# Side-chain substitutions in a minibinder against cytidylate kinase

This site on cytidylate kinase from Eubacteriales poses a problem of mixed chemistry. Exposed hydrophobic side chains and backbone hydrogen-bonding groups lie among many charged residues, so a binder has to cover the greasy surface without stranding polar groups away from water.

Target sequence: MKKIIISIGREFGSGGRRIGELLAKELEVPCYDRHLIEEAACCSGFETKELEEADEMKANRFLFKVPAKSNQYTGYGKPMNDTLFAIQSELIRKYADAGSCVIVGRCADKVLEKQEGLISVFIYAPLEARVEEIRRRYETDGEEALYLVRQADKIRRNYYNYYAKKKWGDRSSYDLMIDSSHFTDREVAAMIRAVSEERKAEWEENKFSTPQG

Starting 75-residue minibinder: SLEFEYDSDMTDEELLAALEDFYDQVEAALDAGDISLEEGIESMEALRQEIADNAPQDDDVFLRVLKIVYRMRLR

Predicted structure:
Amino acid sequence: MKKIIISIGREFGSGGRRIGELLAKELEVPCYDRHLIEEAACCSGFETKELEEADEMKANRFLFKVPAKSNQYTGYGKPMNDTLFAIQSELIRKYADAGSCVIVGRCADKVLEKQEGLISVFIYAPLEARVEEIRRRYETDGEEALYLVRQADKIRRNYYNYYAKKKWGDRSSYDLMIDSSHFTDREVAAMIRAVSEERKAEWEENKFSTPQG
Amino acid sequence: SLEFEYDSDMTDEELLAALEDFYDQVEAALDAGDISLEEGIESMEALRQEIADNAPQDDDVFLRVLKIVYRMRLR
């Protein structure tokens, strides 16, 4: 059976996760977000053979010490955790193999780039609209909200650019980009759903076609 | 010394409480002149990365560290 897989990248404060959840509910499919994927990766242990190096991922306990000089840690532009990314990627592939779903973040568009039926979406909005959303949602002032939005986007961009080898939020990286500030959540979900329904219809037409040579 | 200990058995509430305690240690070290403001900020950002690498967390934990860094930058 053909499956519809929707990956959602998003700017912080654009409503992308909320739209993904609404879309998944309307399609009656699972929605997997960053937190769920991280939690499942932590609990899955060493059961996949592609992740045998994950034996070293016993992150049951760690002790972090602040050095007198910051040269004892190497967070500058270095890979975050390639083993953890590999585990998360395997879980994302298993989710897509199990059936139609919506996946928010974690480079799902890259991880599933060869998946038939993938629709990669990026949800964005003007910075000012995103700052106002964060102000309201977290009851914070405008300067703090601006800081939070910019830092969260920077962390997302660094993660995506490193692992996907594509430009986060760029039109060349995604099938569909939507400015959520001009639409309701339902309207955005309906646009994405409409693409998925047309793709299903096209598959039904092609199902009976067998080219002769 | 400034130390943060993570255990995978921690709940998100316990993790947030441990983060708050670590921040108090960093702030005391800043006030004492034992570390610079830049070193304090880098330490909190490095801790966020260590947590992200080794522990699942929801957006509240993620945002809490960012808010701490923001307040440190106001010093």
């Amino acid at each position: 059976m053909k499956k519809i897989i929707i990956s959602i990248g998003r700017e912080f404060g654009s409503g992308g996760r909320r739209i993904g959840e609404l879309l998944a509910k309307e399609l009656e499919v699972p929605c997997y977000d960053r937190h769920l994927i991280e939690e499942a990766a932590c609990c899955s242990g060493f059961e996949t053979k592609e992740l045998e190096e994950a034996d070293e991922m016993k992150a049951n306990r760690f002790l972090f010490k602040v050095p007198a000089k910051s040269n004892q840690y190497t967070g500058y532009g270095k890979p975050m955790n390639d083993t953890l990314f590999a585990i998360q990627s395997e879980l994302i592939r298993k989710y897509a193999d199990a059936g139609s779903c919506v996946i928010v973040g974690r480079c799902a568009d890259k991880v599933l780039e060869k998946q038939e039926g993938l629709i990669s979406v990026f949800i964005y909005a003007p910075l000012e609209a995103r700052v106002e959303e964060i102000r309201r949602r977290y009851e914070t002032d405008g300067e703090e909200a601006l800081y939070l939005v910019r830092q969260a986007d920077k962390i997302r961009r660094n993660y995506y650019n490193y692992y996907a080898k594509k430009k986060w939020g760029d039109r060349s990286s995604y099938d569909l980009m939507i400015d959520s500030s001009h639409f309701t959540d339902r309207e955005v979900a309906a646009m994405i759903r409409a693409v998925s329904e047309e793709r299903k219809a096209e598959w039904e037409e092609n199902k009976f076609s067998t080219p002769q040579g | 010394s400034l130390e943060f200990e993570y255990d995978s058995d921690m709940t998100d509430e316990e993790l947030l409480a441990a983060l708050e305690d670590f921040y108090d240690q960093v702030e005391a070290a800043l006030d004492a002149g034992d570390i610079s403001l830049e070193e304090g900020i880098e330490s909190m950002e490095a801790l966020r990365q260590e947590i992200a690498d080794n522990a699942p967390q929801d957006d509240d934990v993620f945002l809490r560290v960012l808010k701490i860094v923001y307040r440190m930058r106001l010093r």

All structures and binding effects here were computed, and none was measured. Each mutant was made from the current lead, meaning the best design up to that point, and compared with it.

## 1. S43I

The predicted effect of S43I on binding was strongly favorable. The starting design had no reliable docked position, whereas the mutant settled with Ile43, in binder helix 2, against target Val66. Replacing a small hydroxyl side chain with a branched hydrocarbon probably gave that strand residue a suitable hydrophobic partner. This mutant became the current lead.

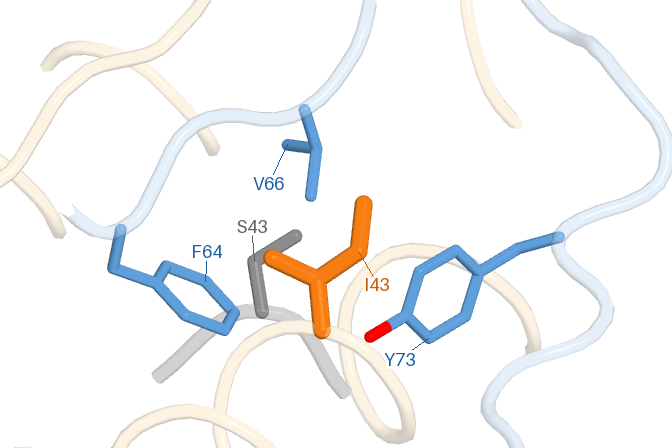
S43I beside target Phe64, Val66 and Tyr73, with the old side chain gray, the new one orange and target residues blue. Throughout, dashed lines are the polar contacts of just the one model drawn; only those that persist from model to model count as bonds in the text.

## 2. E3G+D34M+I51K

For the E3G+D34M+I51K variant, predicted binding deteriorated sharply. In the lead, strand residue Glu3 formed a salt bridge with target Lys65, loop residue Asp34 met target Lys69 and Ser70, and Ile51 in helix 2 grazed target Phe62. The mutant could not be placed reliably. Removing acids next to target lysines may have hurt, as may charging a hydrophobic helix position.

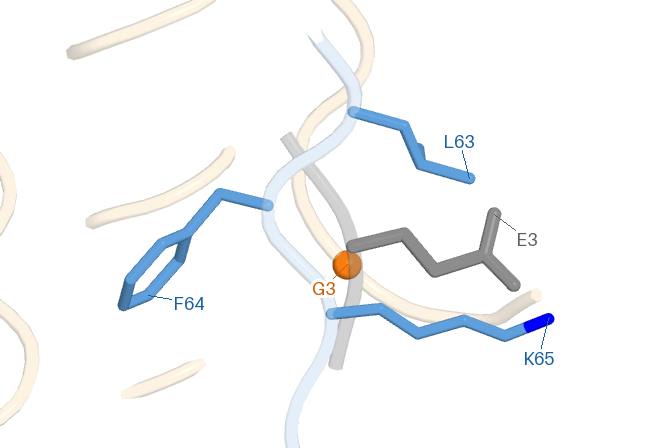
E3G laid onto the earlier design's pose, near target Leu63, Phe64 and Lys65.

## 3. N54Y+P56L+F62Q

For N54Y+P56L+F62Q, computed binding was far lower. Binder Asn54 in helix 2 had touched target Phe62, and loop residue Pro56 had rested on target Glu38, Glu39 and Cys42. The binder's own Phe62, in helix 3, had sat among target Phe12, Arg34, Ala152 and Ile155. No convincing complex remained, perhaps partly because glutamine suited that largely nonpolar patch poorly.

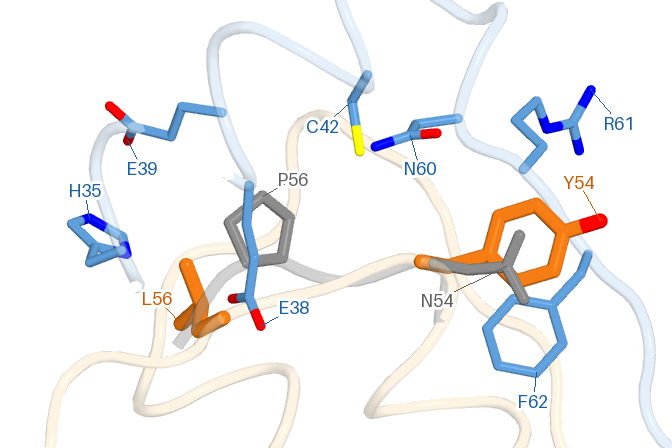
N54Y+P56L overlaid on the earlier pose, with target His35, Glu38, Glu39, Cys42 and Phe62.

## 4. F4I+Q49D+D53K

Grafting F4I+Q49D+D53K onto the current lead greatly loosened its predicted grip. Binder Phe4 had paired its strand backbone with target Phe64 and leaned on target Phe62. In helix 2, Gln49 had contacted target Lys78, and Asp53 target Leu84. Docking became uncertain, and the lost aromatic ring could not be separated from the altered charges as a cause.

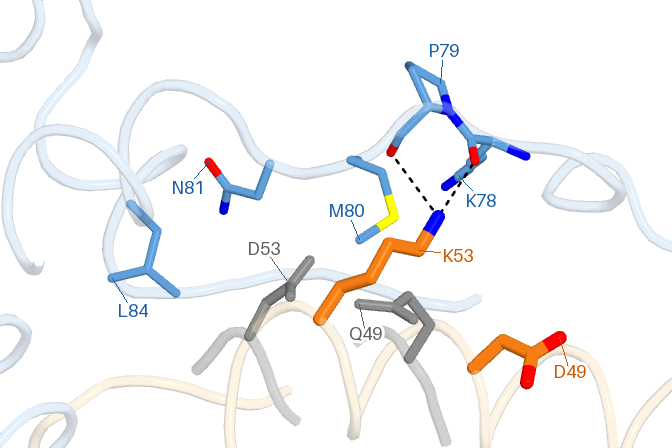
Q49D+D53K near target Lys78, Met80, Asn81 and Leu84.

## 5. Y6F+E50K+D58N

Carrying Y6F+E50K+D58N, the binder was severely impaired in modelled binding. Its strand residue Tyr6 had paired with target Phe62, and its loop residue Asp58 had touched target His35. Glu50 in helix 2 had lain across target Phe62 and Phe64 while forming a salt bridge with Lys78. The mutant lacked a dependable pose, with repulsion between lysines one possible contributor.

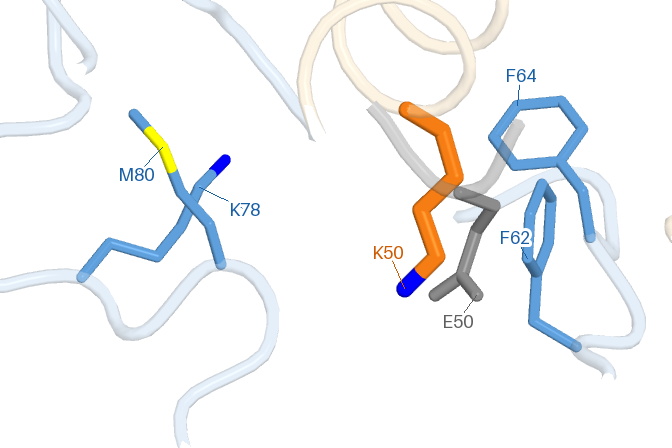
E50K among target Phe62, Phe64, Lys78 and Met80.

## 6. S8P+D34E+Q57I

The computed effect of S8P+D34E+Q57I, all in binder loops, was strongly unfavorable. Pro8 kept serine's contact with target Asn60 and added Lys58 and Arg61. However, Glu34 lost aspartate's contact with target Lys69 and its backbone hydrogen bond to Ser70. Ile57 only brushed target Arg34, His35 and Glu38, where Gln57 had made hydrogen bonds involving backbone. These losses, with others at the binder's N-terminus, apparently outweighed the gains.

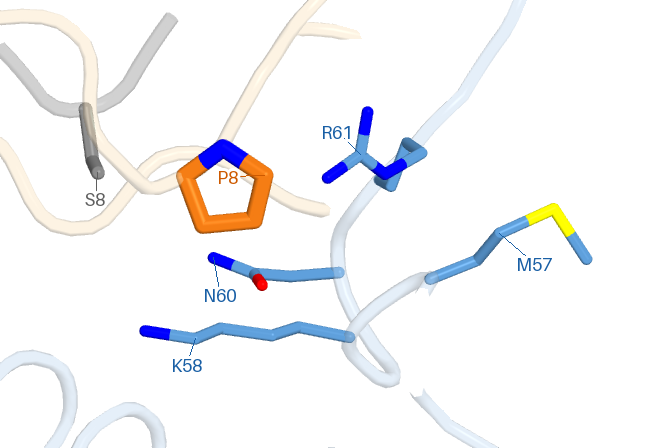
S8P beside target Met57, Lys58, Asn60 and Arg61.

## 7. E39Y+A52T+D58K

For the E39Y+A52T+D58K variant, expected binding deteriorated greatly. In binder helix 2, Glu39 had hydrogen-bonded to target Ser70 and Ala52 had skimmed target Glu38, while loop residue Asp58 had met target His35. No trustworthy arrangement emerged. Added bulk or the reversed loop charge could have been responsible.

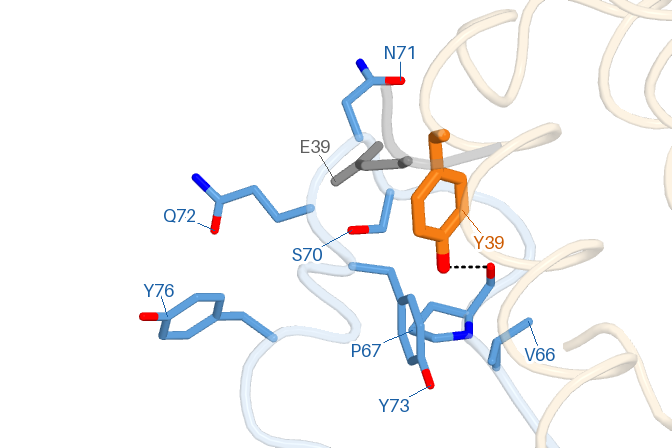
E39Y near target Val66, Ser70, Tyr73 and Tyr76.

## 8. Y6N+L47I+F62I

For Y6N+L47I+F62I, predicted binding was much lower. Binder Tyr6 had covered target Asn60 and Phe62, Leu47 in helix 2 had met target Phe64, and binder Phe62 had occupied the patch around target Ala152 and Ile155. The mutant had no well-defined pose, possibly because packing changed in the strand and two helices at once.

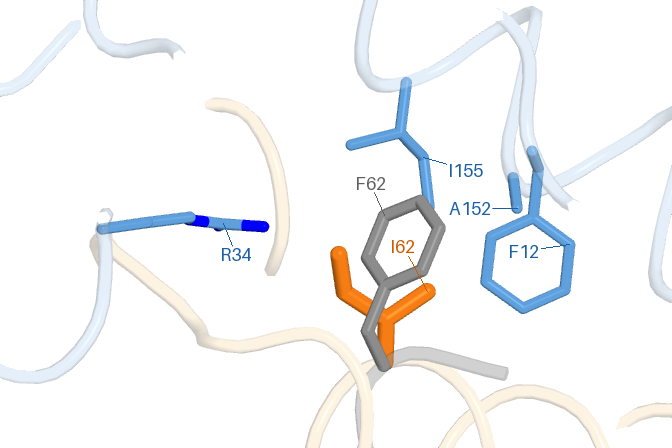
Binder F62I with target Phe12, Arg34, Ala152 and Ile155.

## 9. Q49G+E50R+F62D

Adding Q49G+E50R+F62D to the current lead drastically weakened its modelled hold. Binder Gln49 and Glu50 had both contacted target Lys78, and no reliable complex survived. Each substitution had a plausible cost: glycine destabilizes helices, arginine cannot form a salt bridge with lysine, and aspartate put a charge where the binder's Phe62 had met mostly nonpolar surface.

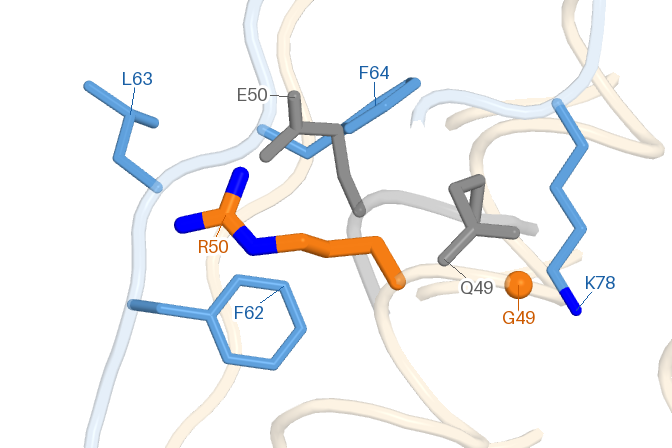
Q49G+E50R near target Phe62, Leu63, Phe64 and Lys78.

## 10. L47M+Q49Y+L63Y

With L47M+Q49Y+L63Y, the binder was heavily impaired in predicted binding. Its Leu47 and Gln49 had touched target Phe64 and Lys78, respectively. Its Leu63, in helix 3, had nestled among target Phe12, Ile134, Tyr138 and Leu148. Tyrosine may have been too large or polar for that pocket, though without a credible pose this remained a guess.

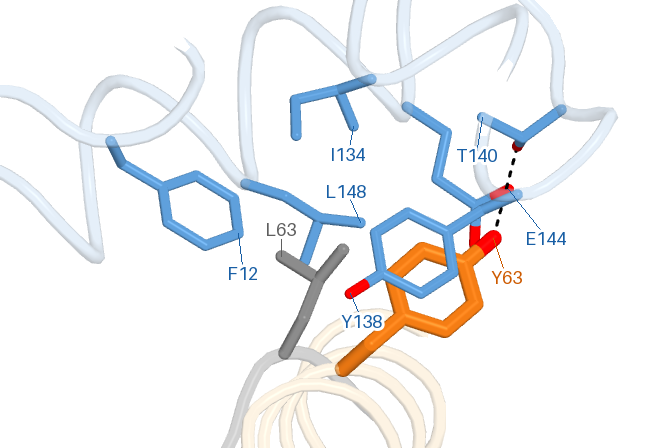
Binder L63Y among target Phe12, Ile134, Tyr138 and Leu148.

## 11. S8P+P56D+F62L

The modelled effect of S8P+P56D+F62L was highly unfavorable. Binder Ser8 had touched target Asn60, and Pro56 had lain against target Glu38, Glu39 and Cys42. The mutant could not be docked with confidence. Aspartate may have been repelled by those glutamates, and leucine may have filled the space around target Ala152 less well than the binder's Phe62.

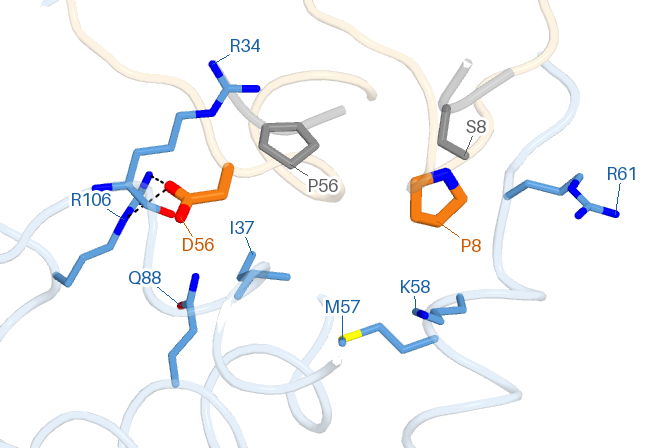
S8P+P56D with target Arg34, Ile37, Lys58, Arg61 and Arg106.

## 12. S8P+R48A+L63V

For the S8P+R48A+L63V variant, predicted binding improved greatly. Pro8 extended serine's contact with target Asn60 to Lys58 and Arg61. Ala48 in helix 2 only grazed target Ile155, which arginine had pressed against. Val63 gave up target Ile134 but kept Phe12, Tyr138 and Leu148.

Elsewhere, binder Glu45 gained a hydrogen bond to target Tyr147 and contact with Gln151, and binder Gln49 bonded to the backbone of target Ile155. Some contacts with target Glu38, Ser70 and Tyr76 disappeared. Smaller side chains may have let the helices seat better while proline stiffened the loop, but no substitution could take individual credit, and S8P had also appeared in two poor mutants. All three joined S43I in the current lead.

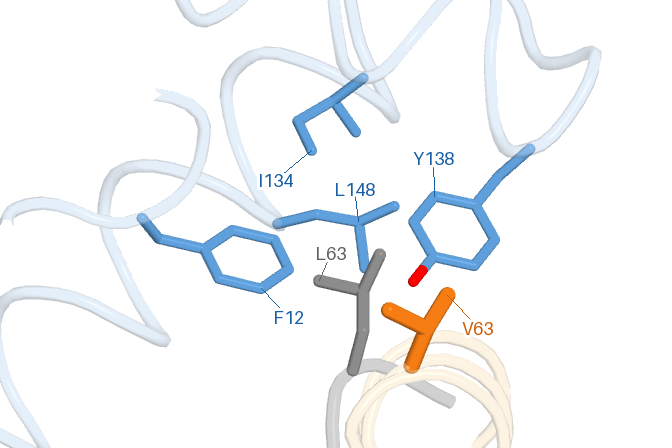
Binder L63V among target Phe12, Ile134, Tyr138 and Leu148.

## 13. Y6K+D9Q+Q57F

For Y6K+D9Q+Q57F, computed binding was roughly steady. Lys6 lost tyrosine's contact with target Asn60 but retained backbone pairing with target Phe62, an interaction that needs no aromatic ring. In the loops, Gln9 surrendered a salt bridge to target Lys58, while Phe57 engaged target Arg34 more closely than glutamine had. Gains and losses may have cancelled, and the lead was retained.

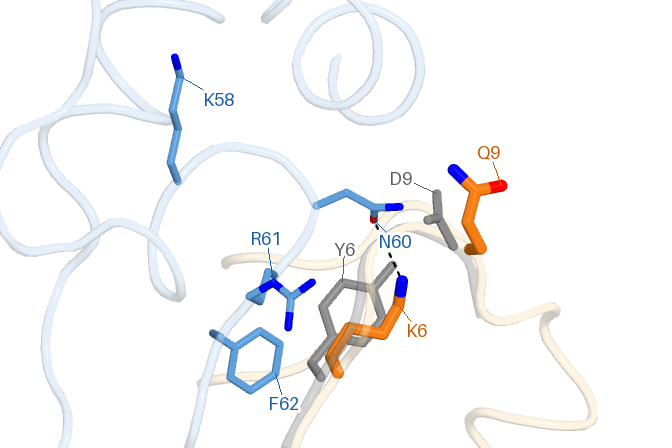
Y6K+D9Q beside target Lys58, Asn60, Arg61 and Phe62.

## 14. E3A+A46S+E50M

Grafting E3A+A46S+E50M onto the current lead left its predicted grip about the same. Ala3 lost the salt bridge to target Lys65. In helix 2, Ser46 kept target Phe64 but lost Tyr76, while Met50 covered target Phe62 and Phe64 as glutamate had and also reached Lys78. Neither acid seemed essential in this combination, which was not carried forward.

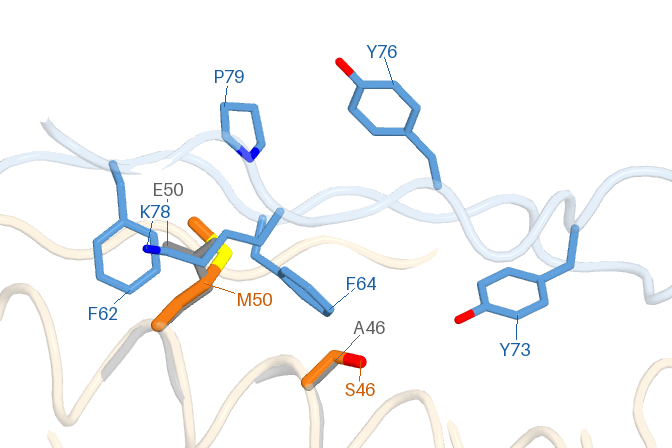
A46S+E50M near target Phe62, Phe64, Tyr76 and Lys78.

## 15. E5L+F62I+V69M

Carrying E5L+F62I+V69M, the binder was impaired in computed binding. Leu5 in the strand lost glutamate's salt bridge to target Arg61. In helix 3, Ile62 left target Ala152 and Ile155 and merely brushed Arg34, although Met69 met target Tyr147 more fully than valine had. The binder shifted and lost backbone pairing between its Leu2 and target Val66, suggesting that the new packing did not compensate.

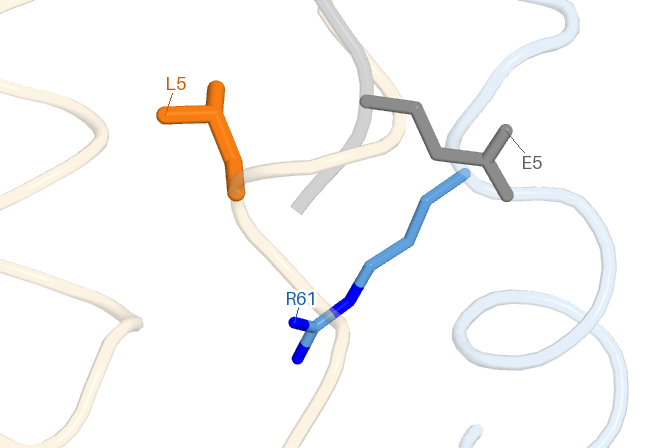
E5L beside target Arg61, with the old binder laid onto the new pose.

## 16. R73V

The predicted effect of R73V on binding was essentially null. Arginine and valine at this helix 3 position both rested against target Tyr147, so the contact apparently required neither length nor positive charge. The substitution was not kept.

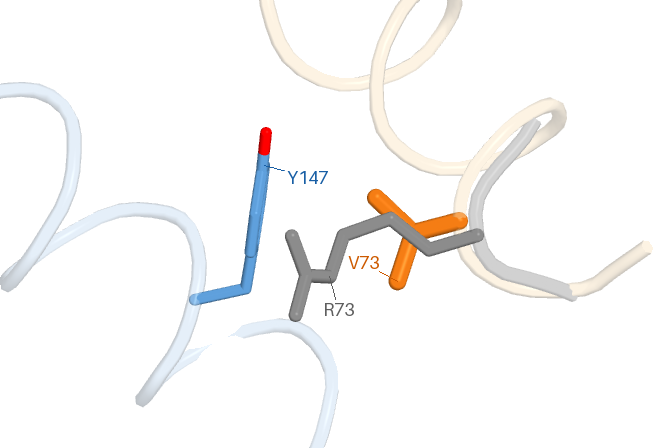
R73V beside target Tyr147.

## The overall best design

Mutant 12 ranked best, carrying S8P+S43I+R48A+L63V relative to the start, and was predicted to bind far better than that design.

Final sequence: SLEFEYDPDMTDEELLAALEDFYDQVEAALDAGDISLEEGIEIMEALAQEIADNAPQDDDVFVRVLKIVYRMRLR

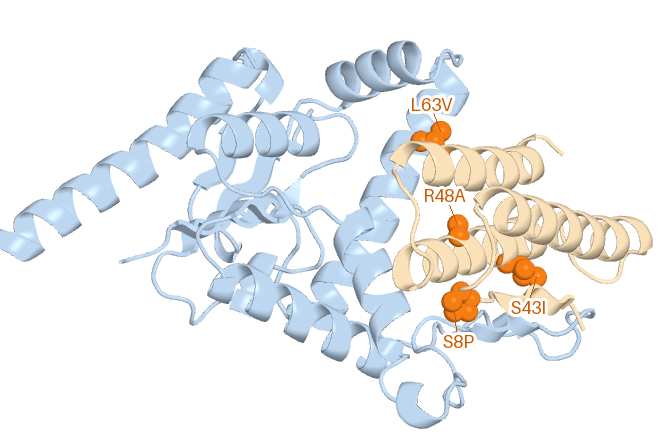
The final complex, with the target pale blue, the binder pale orange and side chains that differ from the start as orange spheres.

## What this target wants from a binder

The predictions favored a binder strand whose positions 2, 4 and 6 paired with the backbone of target Val66, Phe64 and Phe62. Beside it, a hydrophobic residue at binder position 43 had the clearest support, since isoleucine alone brought a large predicted gain. Binder Leu47 and position 50, as glutamate or methionine, covered the target's strand phenylalanines, while binder Glu5 and Asp7 paired with target Arg61.

Against the target's helices, the models favored binder Phe62 on target Ala152 and Ile155, with hydrogen-bonding side chains at binder positions 45 and 49. A compact hydrophobe at 63, alanine at 48 and proline at 8 were favored as a set.

The warnings were less certain because they came from combined substitutions. The predictions argued against replacing binder Phe62, Pro56, Gln49 or Asp34, putting a positive charge at position 50, or enlarging position 63 to tyrosine.